Engineer: The target is the regulatory protein RecX from Pseudomonadota: MSEADKARQALYATVTRQIESNTPPAAGKAMKRLREKGYSDEQAMGLIAAALSHEMTTVMKSGTTYNAARYAKSLDRLPKLPWSKA

The starting nanobody, numbered sequentially along its chain, is: EVQLQESGGGLVQAGGSLRLSCAASGSSINILYIGWYRQAPGKQREVVAVIFRSGLPLYVDSVKGRFTISRDNAKNTVYLQMNSLKPEDTAVYYCNVSYQNTPNGLEWGKGTLVTVSS

Computed backbone of the complex, before any changes:
């Protein structure tokens, strides 16, 4: 399994846990909204994981801290991905 | 509630190694990750590495390939193995949590000083 596949699986595990625990609430809301828009569970999971991955890239690349509000805002904009807005 | 305690700092020559420990007591399902941070004199505290509950590690570029973050669930301890240390790694090192839906972790501890001499 490639390093990218391991990271993807770990991000999926993290997102699953967010939805199951309703923490942050925005993750469960995004899953529900994406299903209502016709996305499969796999597609919705991938979009939510992409938002989480983007937040962590911001943290590690810029030296900032995880920002729950910033992450929640990215989730609220799905299926628009966070890098598609400047 | 989670409590964290840093240890393992010291004085080491450039090129040397140290292992820092972050001992945890308690747990919370709201934890996103536990991270190591550092603050050099006159600088802001910065993230160094994080480890998610799933075990996924992430690193800042300046430490990739030199530092390894890991977790021992039996001991409820997060480690930072620091190899190939450089003088610019000199800092007070802290561990803290990031919670999934709040902006702050725990109150910062005293940290553990790492001094890398040339």
């Amino acid at each position: 399994m490639s390093e990218a596949d391991k990271a993807r699986q770990a991000l999926y595990a993290t997102v699953t846990r967010q939805i199951e625990s309703n923490t942050p609430p925005a993750a469960g809301k995004a899953m529900k909204r994406l299903r209502e828009k016709g996305y499969s569970d796999e597609q919705a999971m991938g979009l939510i994981a992409a938002a989480l991955s983007h937040e962590m890239t911001t943290v590690m690349k810029s030296g900032t801290t995880y920002n729950a509000a910033r992450y929640a805002k990215s989730l609220d904009r799905l299926p628009k991905l966070p890098w598609s807005k400047a | 509630e989670v409590q964290l305690q840093e240890s393992g700092g010291g004085l080491v020559q450039a090129g040397g190694s140290l292992r820092l420990s972050c001992a945890a007591s308690g747990s919370s399902i709201n934890i996103l990750y536990i991270g190591w941070y550092r603050q050099a004199p006159g600088k802001q505290r910065e993230v160094v590495a994080v480890i998610f509950r799933s075990g996924l590690p992430l690193y800042v570029d300046s430490v990739k390939g030199r530092f390894t973050i890991s977790r021992d669930n039996a001991k409820n301890t997060v480690y930072l193995q620091m190899n190939s240390l450089k003088p610019e790694d000199t800092a007070v090192y802290y561990c803290n949590v990031s919670y999934q839906n709040t902006p702050n972790g725990l109150e910062w501890g005293k940290g553990t000083l790492v001094t890398v001499s040339s």

Analyst: All structures and binding effects here are computed, and only experiments could confirm them.

Engineer: Binder Arg53, in CDR2, lies against target Arg17, one positive charge beside another. Assume p.Arg53Asp is introduced. Is binding predicted to drop?

Analyst: No, it's predicted to stay about level, so the starting design remains the parent sequence. Asp53 only grazes Arg17, and binder Ser54 loses its contact with target Ala10. Relief from the repulsion may be offset by lost packing.

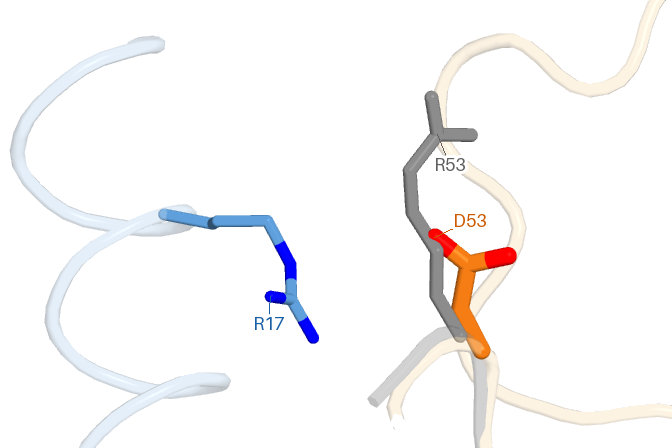
The p.Arg53Asp mutation beside target Arg17, with the old side chain gray, the new one orange and target residues blue. Each close-up shows one of several predicted models, with close polar atoms joined by dashes; a bond that most other predictions lack is treated as absent in the text.

Engineer: Binder Leu32, in CDR1, rests on target Tyr66. In CDR3, Ser98 brushes that tyrosine and Asn101 meets target Thr23 and Pro24. Does p.Leu32Trp/p.Ser98Ile/p.Asn101Val reduce predicted affinity?

Analyst: Yes, sharply, and the candidate is dropped. It has no reliable placement on the target, so there are no new contacts to read. Added bulk around Tyr66 could be responsible, but no single mutation can be blamed.

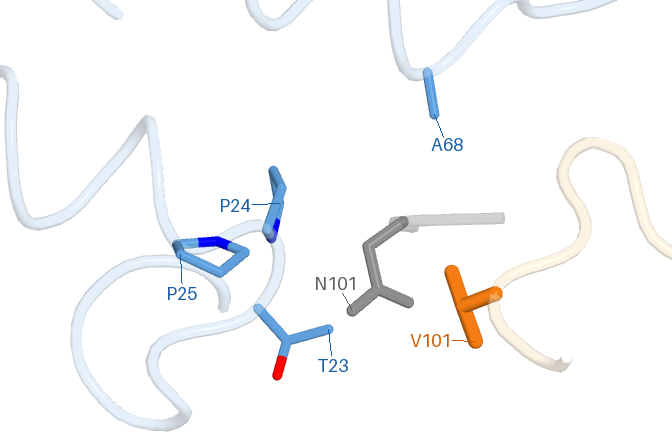
The p.Asn101Val mutation, overlaid on the parent's pose, near target Thr23, Pro24, Pro25 and Ala68.

Engineer: In CDR2, Leu56 covers target Ala7, Ala10 and Leu11, Leu58 lies on target Met56 and Met60, and Tyr59 skims Met60. What does p.Leu56Val/p.Leu58Gln/p.Tyr59Pro do to predicted affinity?

Analyst: It lowers it, so the parent sequence stands. Val56 meets target Lys6 and Ala10 but misses Ala7 and Leu11. Gln58 hardly reaches the methionines, Pro59 still only skims Met60, and binder Ser54 leaves Ala10. Trading leucines for a shorter and a more polar side chain probably weakens the hydrophobic cover on these target helices, though the proline may contribute.

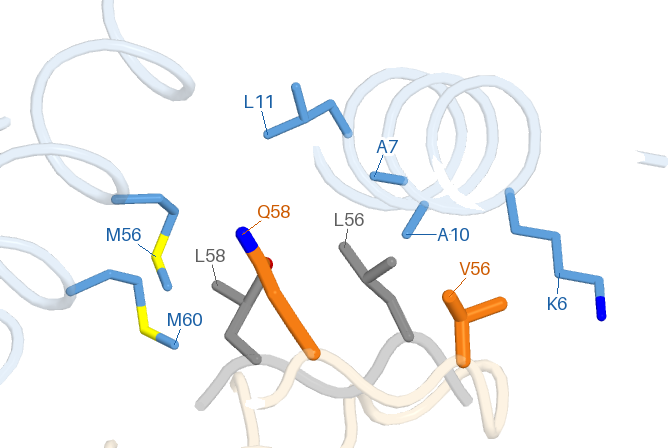
The p.Leu56Val/p.Leu58Gln mutations with target Lys6, Ala7, Ala10, Leu11, Met56 and Met60.

Engineer: Binder Tyr33, in CDR1, sits against target Met56 and Tyr66 and hydrogen-bonds to the Tyr66 backbone. Binder Leu32 also contacts Tyr66, as does Tyr99 of CDR3, faintly. Is p.Leu32Tyr/p.Tyr33His/p.Tyr99Phe a good or bad idea for binding?

Analyst: A bad idea: predicted binding falls steeply, and none of it is kept. No dependable complex emerges. Histidine may be too short to make the tyrosine's hydrogen bond, and Tyr32 may crowd the site, but these effects can't be separated here.

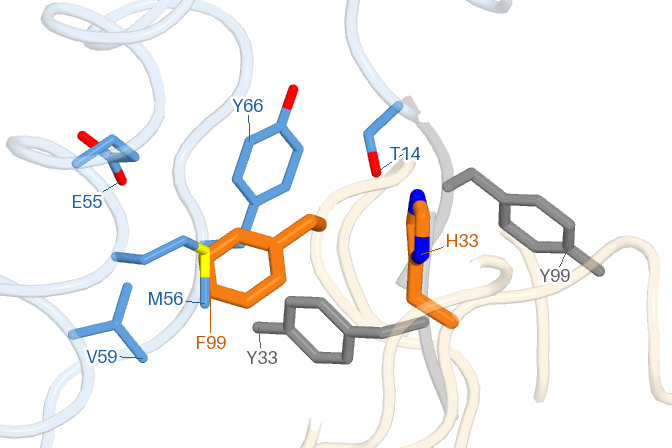
The p.Tyr33His/p.Tyr99Phe mutations, overlaid on the parent's pose, with target Thr14, Glu55, Met56, Val59 and Tyr66.

Engineer: Take Tyr33 alone, with its grip on target Met56 and Tyr66. Would p.Tyr33Trp outcompete the parent sequence?

Analyst: No, it's predicted to lose by a wide margin, with no trustworthy binding position, so Tyr33 stays. Tryptophan is aromatic too, but it is broader and has no hydroxyl. The site seems to need a particular shape and hydrogen-bond geometry.

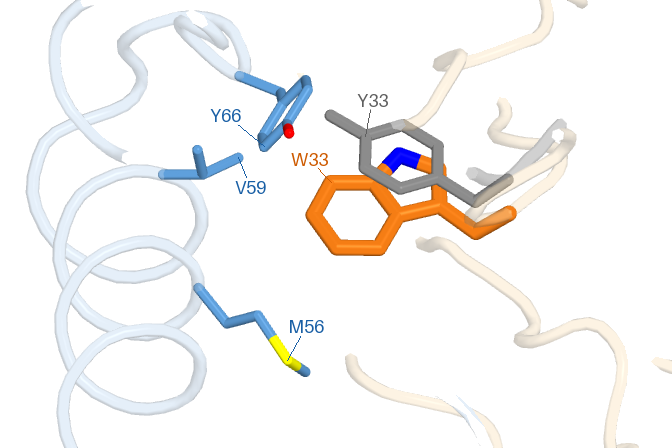
The p.Tyr33Trp mutation beside target Met56, Val59 and Tyr66.

Engineer: Next door, binder Leu32 leans on target Tyr66. Assume p.Leu32Phe is introduced by itself. Is binding predicted to drop?

Analyst: Yes, heavily, and Leu32 is retained. The nanobody no longer settles convincingly on the target. Phenylalanine is still hydrophobic, so size or shape is the likely problem. That fits the earlier candidates with tryptophan or tyrosine here.

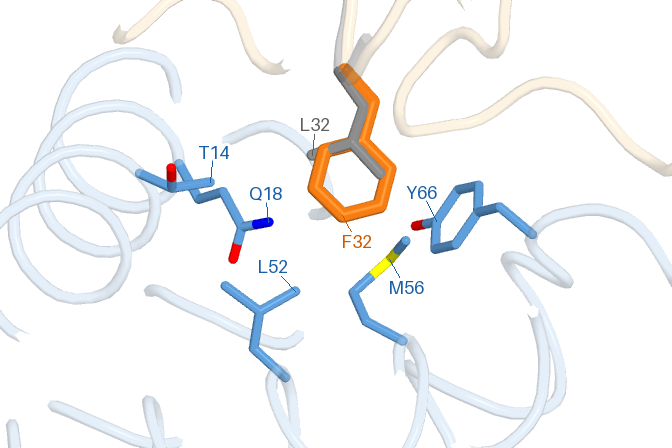
The p.Leu32Phe mutation with target Thr14, Gln18, Leu52, Met56 and Tyr66.

Engineer: Binder Val50, in CDR2, contacts target Met60. Does p.Val50Gly reduce predicted affinity?

Analyst: Yes, greatly, so the parent sequence is unchanged. The binding arrangement becomes too uncertain to describe. Glycine removes the side chain that meets Met60 and may also loosen the strand supporting CDR2.

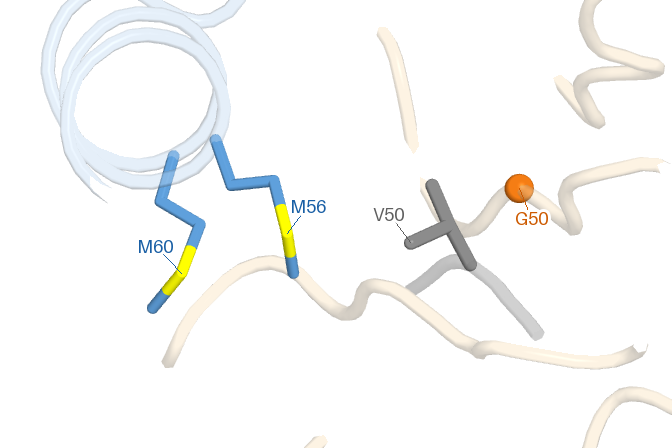
The p.Val50Gly mutation near target Met56 and Met60.

Engineer: Back to Tyr33, which combines packing against target Met56 and Tyr66 with a backbone hydrogen bond. What does p.Tyr33Gln do to predicted affinity?

Analyst: It lowers it a great deal, leaving no credible complex, and is discarded. Glutamine can form hydrogen bonds but lacks a rigid ring. Taken with histidine and tryptophan, this suggests that tyrosine's ring and hydroxyl are needed together.

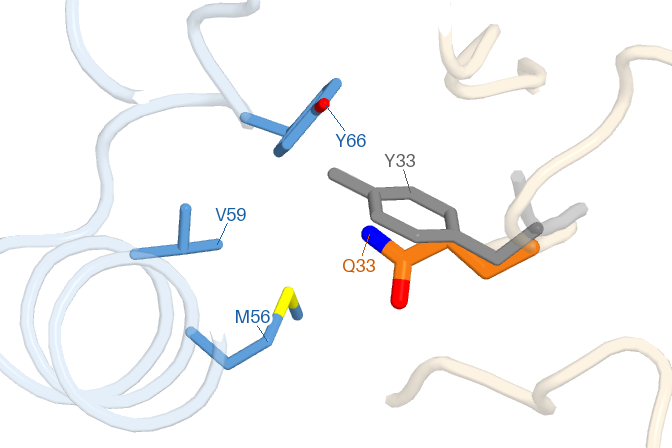
The p.Tyr33Gln mutation beside target Met56, Val59 and Tyr66.

Engineer: Binder Gln100, in CDR3, touches target Gln18 and Thr23. It hydrogen-bonds to Gln18 and, through its backbone, to Tyr66. Is p.Gln100Asn a good or bad idea?

Analyst: A good idea: predicted affinity rises substantially, and this becomes the parent sequence. Asn100 makes the same contacts, so they don't explain the gain. Possibly an amide one carbon shorter fits with less strain, or gives up less freedom on binding.

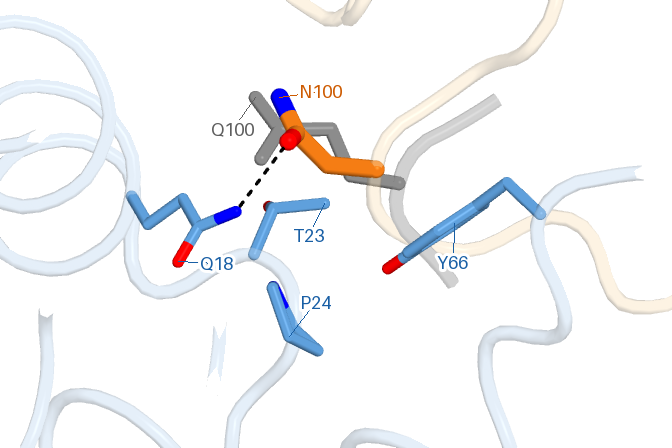
The p.Gln100Asn mutation with target Gln18, Thr23, Pro24 and Tyr66.

Engineer: Binder Thr102, further along CDR3, only just reaches target Ala68. Would p.Thr102Ala outcompete the new parent sequence?

Analyst: No, it's predicted to lose, so Thr102 stays. Ala102 has the same marginal contact, but binder Asn100 no longer nestles against target Gln18. The effect may be indirect, with threonine helping to shape the loop in this sequence.

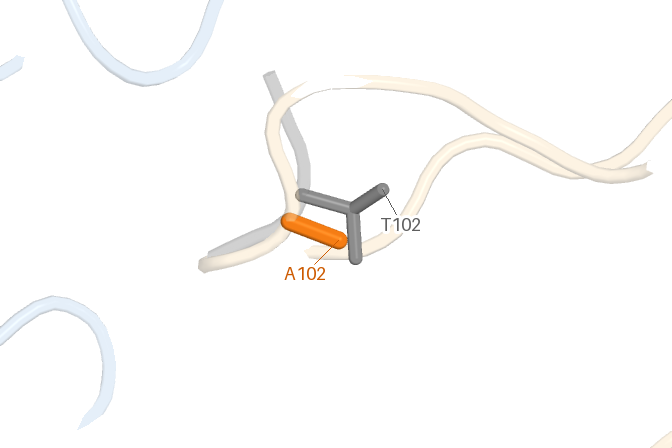
The p.Thr102Ala mutation, with no target residue near enough to be drawn.

Engineer: Binder Tyr33 holds target Met56 and Tyr66, Arg53 faces target Arg17, and Ser98 now rests against Tyr66. Assume p.Tyr33Arg/p.Arg53Asp/p.Ser98Thr is introduced. Is binding predicted to drop?

Analyst: Yes, severely, with no clear docking position, and the candidate is set aside. A charged Arg33 in a largely hydrophobic spot is the main suspect, since other Tyr33 replacements fare badly and Asp53 alone is about neutral in the starting design. Thr98 could also play a part.

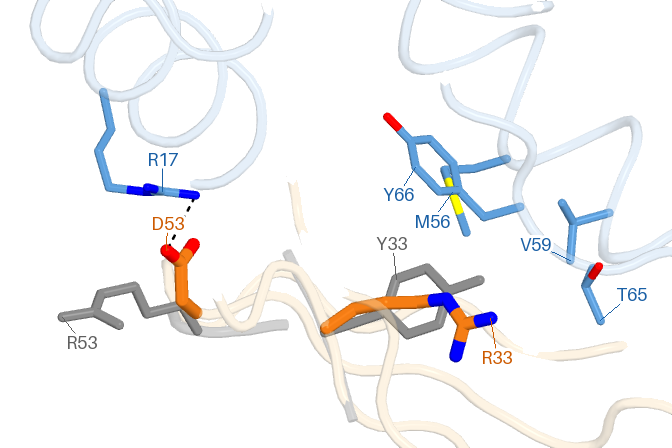
The p.Tyr33Arg/p.Arg53Asp mutations with target Arg17, Met56, Val59, Thr65 and Tyr66.

Engineer: Binder Leu32, Val50 and Arg53 contact target Tyr66, Met60 and Arg17, respectively. Does p.Leu32Glu/p.Val50Ile/p.Arg53Gln reduce predicted affinity?

Analyst: Yes, drastically, so p.Gln100Asn is still the only mutation kept. The modelled placement is again unreliable. Glu32 may bury a charge where leucine offers a nonpolar surface, and Ile50 may be too large, but neither is isolated.

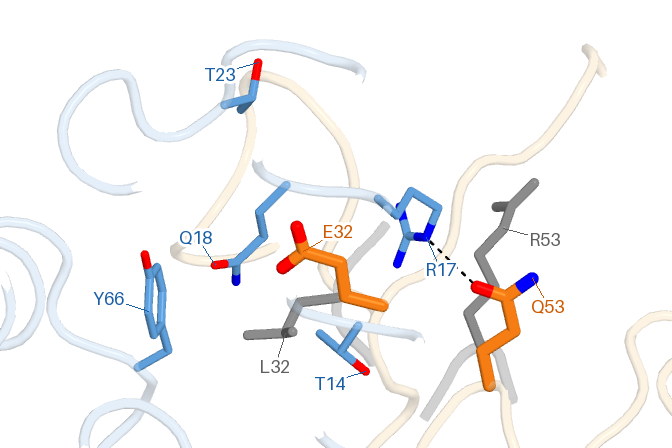
The p.Leu32Glu/p.Arg53Gln mutations with target Thr14, Arg17, Gln18, Thr23 and Tyr66.

Engineer: In this parent sequence, binder Phe52 touches target Met56, Leu58 spans Met56 and Met60, and Asn104 in CDR3 has no lasting contact. What does p.Phe52Leu/p.Leu58Phe/p.Asn104Arg do to predicted affinity?

Analyst: It raises it, and all three mutations enter the parent sequence. Leu52 and Phe58 keep the methionine contacts, while Arg104 has no stable partner. Binder Ser54 gains hydrogen bonds to target Thr14 and the Ala10 backbone, and Leu56 picks up target Leu11. In exchange, framework Val47 loses its backbone hydrogen bond with target Gly63, and Asn101 leaves Pro24. Moving the ring from position 52 to 58 may let CDR2 sit closer, though the credit belongs to the set.

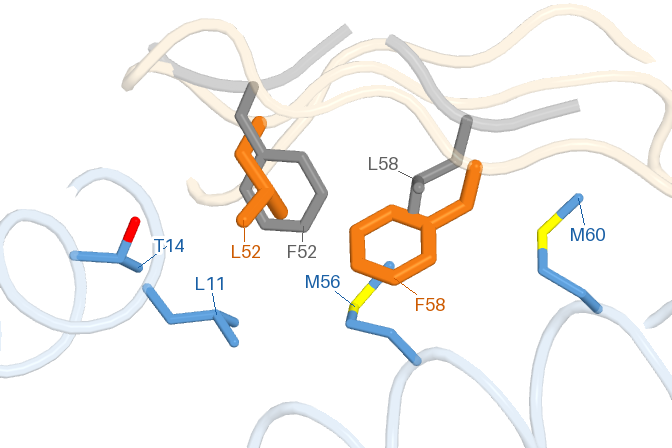
The p.Phe52Leu/p.Leu58Phe mutations with target Leu11, Thr14, Met56 and Met60.

Engineer: Binder Arg53 still adjoins target Arg17, Thr102 grazes target Ala68, and Leu106 in CDR3 makes no consistent contact. Is p.Arg53Asp/p.Thr102Ala/p.Leu106Gly a good or bad idea?

Analyst: A good idea: predicted affinity rises, making this the parent sequence. Asp53 forms a salt bridge with Arg17, and both touches and hydrogen-bonds to target Thr14. Ala102 stays marginal and Gly106 has no regular partner. In the framework, Tyr37 now meets target Thr64 and hydrogen-bonds to its backbone, and Val47 regains its bond with Gly63.

Engineer: Yet on their own, Asp53 is about neutral and Ala102 is unfavorable.

Analyst: In earlier parent sequences, yes. The altered CDR2 may now bring the aspartate within reach, and Gly106 may let CDR3 relax. Ala102 might simply be carried along.

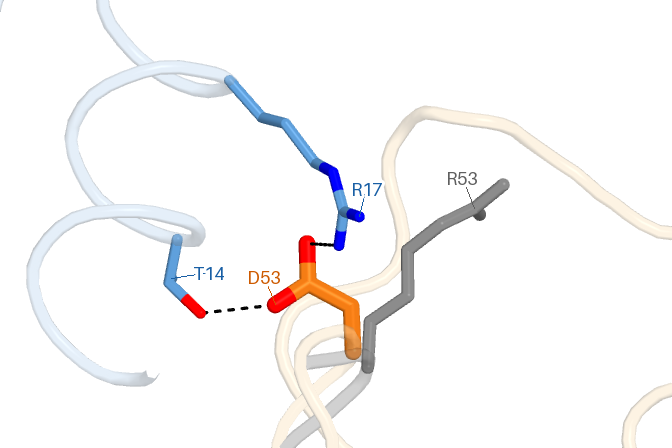
The p.Arg53Asp mutation with target Thr14 and Arg17.

Engineer: Binder Leu52 contacts target Met56, and Asp53 engages Thr14 and Arg17. Asn100 lies against target Gln18, Thr23 and Pro24, with hydrogen bonds to Gln18 and Tyr66. Would p.Leu52Asp/p.Asp53Asn/p.Asn100Val outcompete the parent sequence?

Analyst: No, it's expected to lose badly and isn't adopted. No convincing complex forms in the prediction. Each mutation has a plausible cost: Asp52 puts charge beside a methionine, Asn53 cannot form a salt bridge, and Val100 has no amide to offer Gln18.

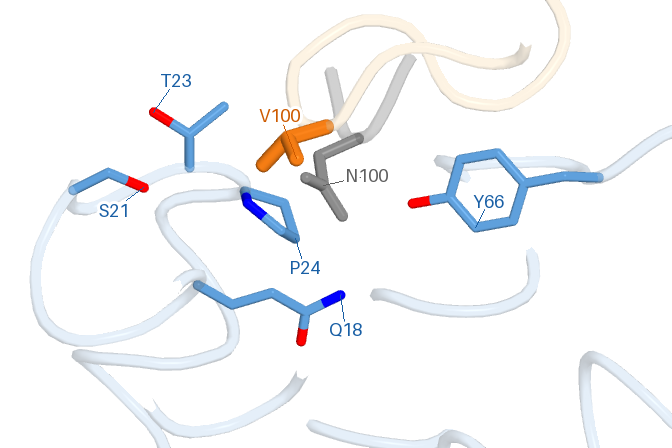
The p.Asn100Val mutation, overlaid on the parent's pose, with target Gln18, Ser21, Thr23, Pro24 and Tyr66.

Engineer: Binder Gly105, in CDR3, brushes target Thr65. Assume p.Gly105Pro is introduced. Is binding predicted to drop?

Analyst: No, it's predicted to hold roughly level, and Gly105 is kept. Pro105 sits more firmly on Thr65, but binder Tyr37 loses its hydrogen bond and packing with Thr64, and Val47 its bond with Gly63. Gain and losses seem to cancel.

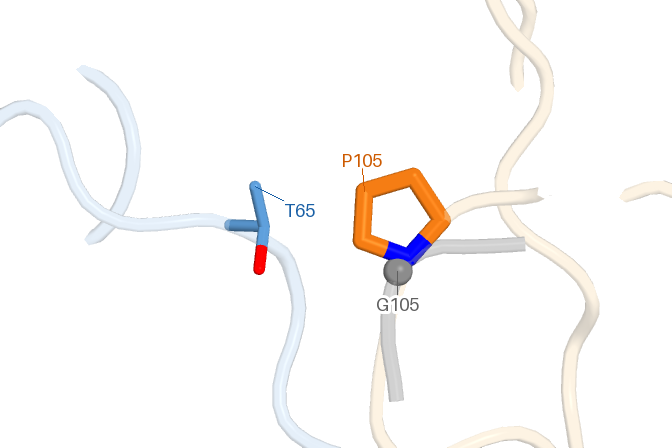
The p.Gly105Pro mutation beside target Thr65.

Engineer: Which design comes out best overall?

Analyst: The one carrying p.Phe52Leu/p.Arg53Asp/p.Leu58Phe/p.Gln100Asn/p.Thr102Ala/p.Asn104Arg/p.Leu106Gly. It is predicted to bind far better than the start, with a confidently modelled interface. Its sequence is: EVQLQESGGGLVQAGGSLRLSCAASGSSINILYIGWYRQAPGKQREVVAVILDSGLPFYVDSVKGRFTISRDNAKNTVYLQMNSLKPEDTAVYYCNVSYNNAPRGGEWGKGTLVTVSS

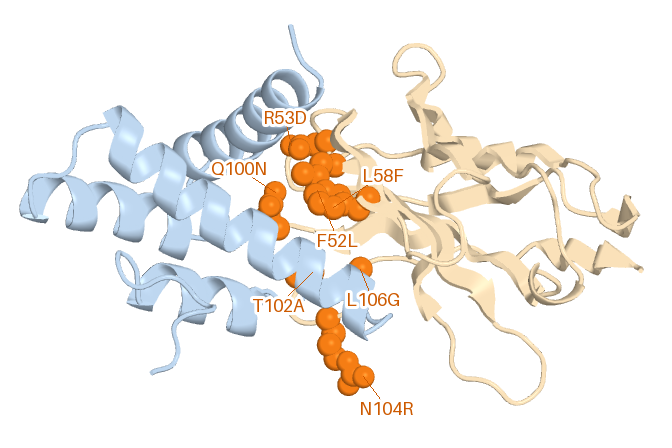
The whole final complex, with the target pale blue, the binder pale orange and side chains that differ from the start as orange spheres.

Engineer: So what does this target want from a binder?

Analyst: The predictions favor a closely fitted hydrophobic center around target Met56, Met60 and Tyr66. On the binder, that means Leu32, Tyr33 with its hydrogen bond, and Val50, alongside nonpolar residues at 52 and 58, with leucine and phenylalanine in the best design. Binder Leu56 extends the cover to target Ala7 and Leu11.

Around that center, they favor well-placed polar groups: a short amide at binder 100 for target Gln18, Ser54 for Ala10 and Thr14, and, with the reshaped CDR2, Asp53 for Arg17. Framework Tyr37 and Val47 secure the backbone of the target loop at Thr64 and Gly63.

They argue against replacing Tyr33, putting an aromatic ring at 32 or stripping the side chain from 50. Less certainly, since those mutations come in groups, they disfavor charged or polar side chains in place of the hydrophobic contacts.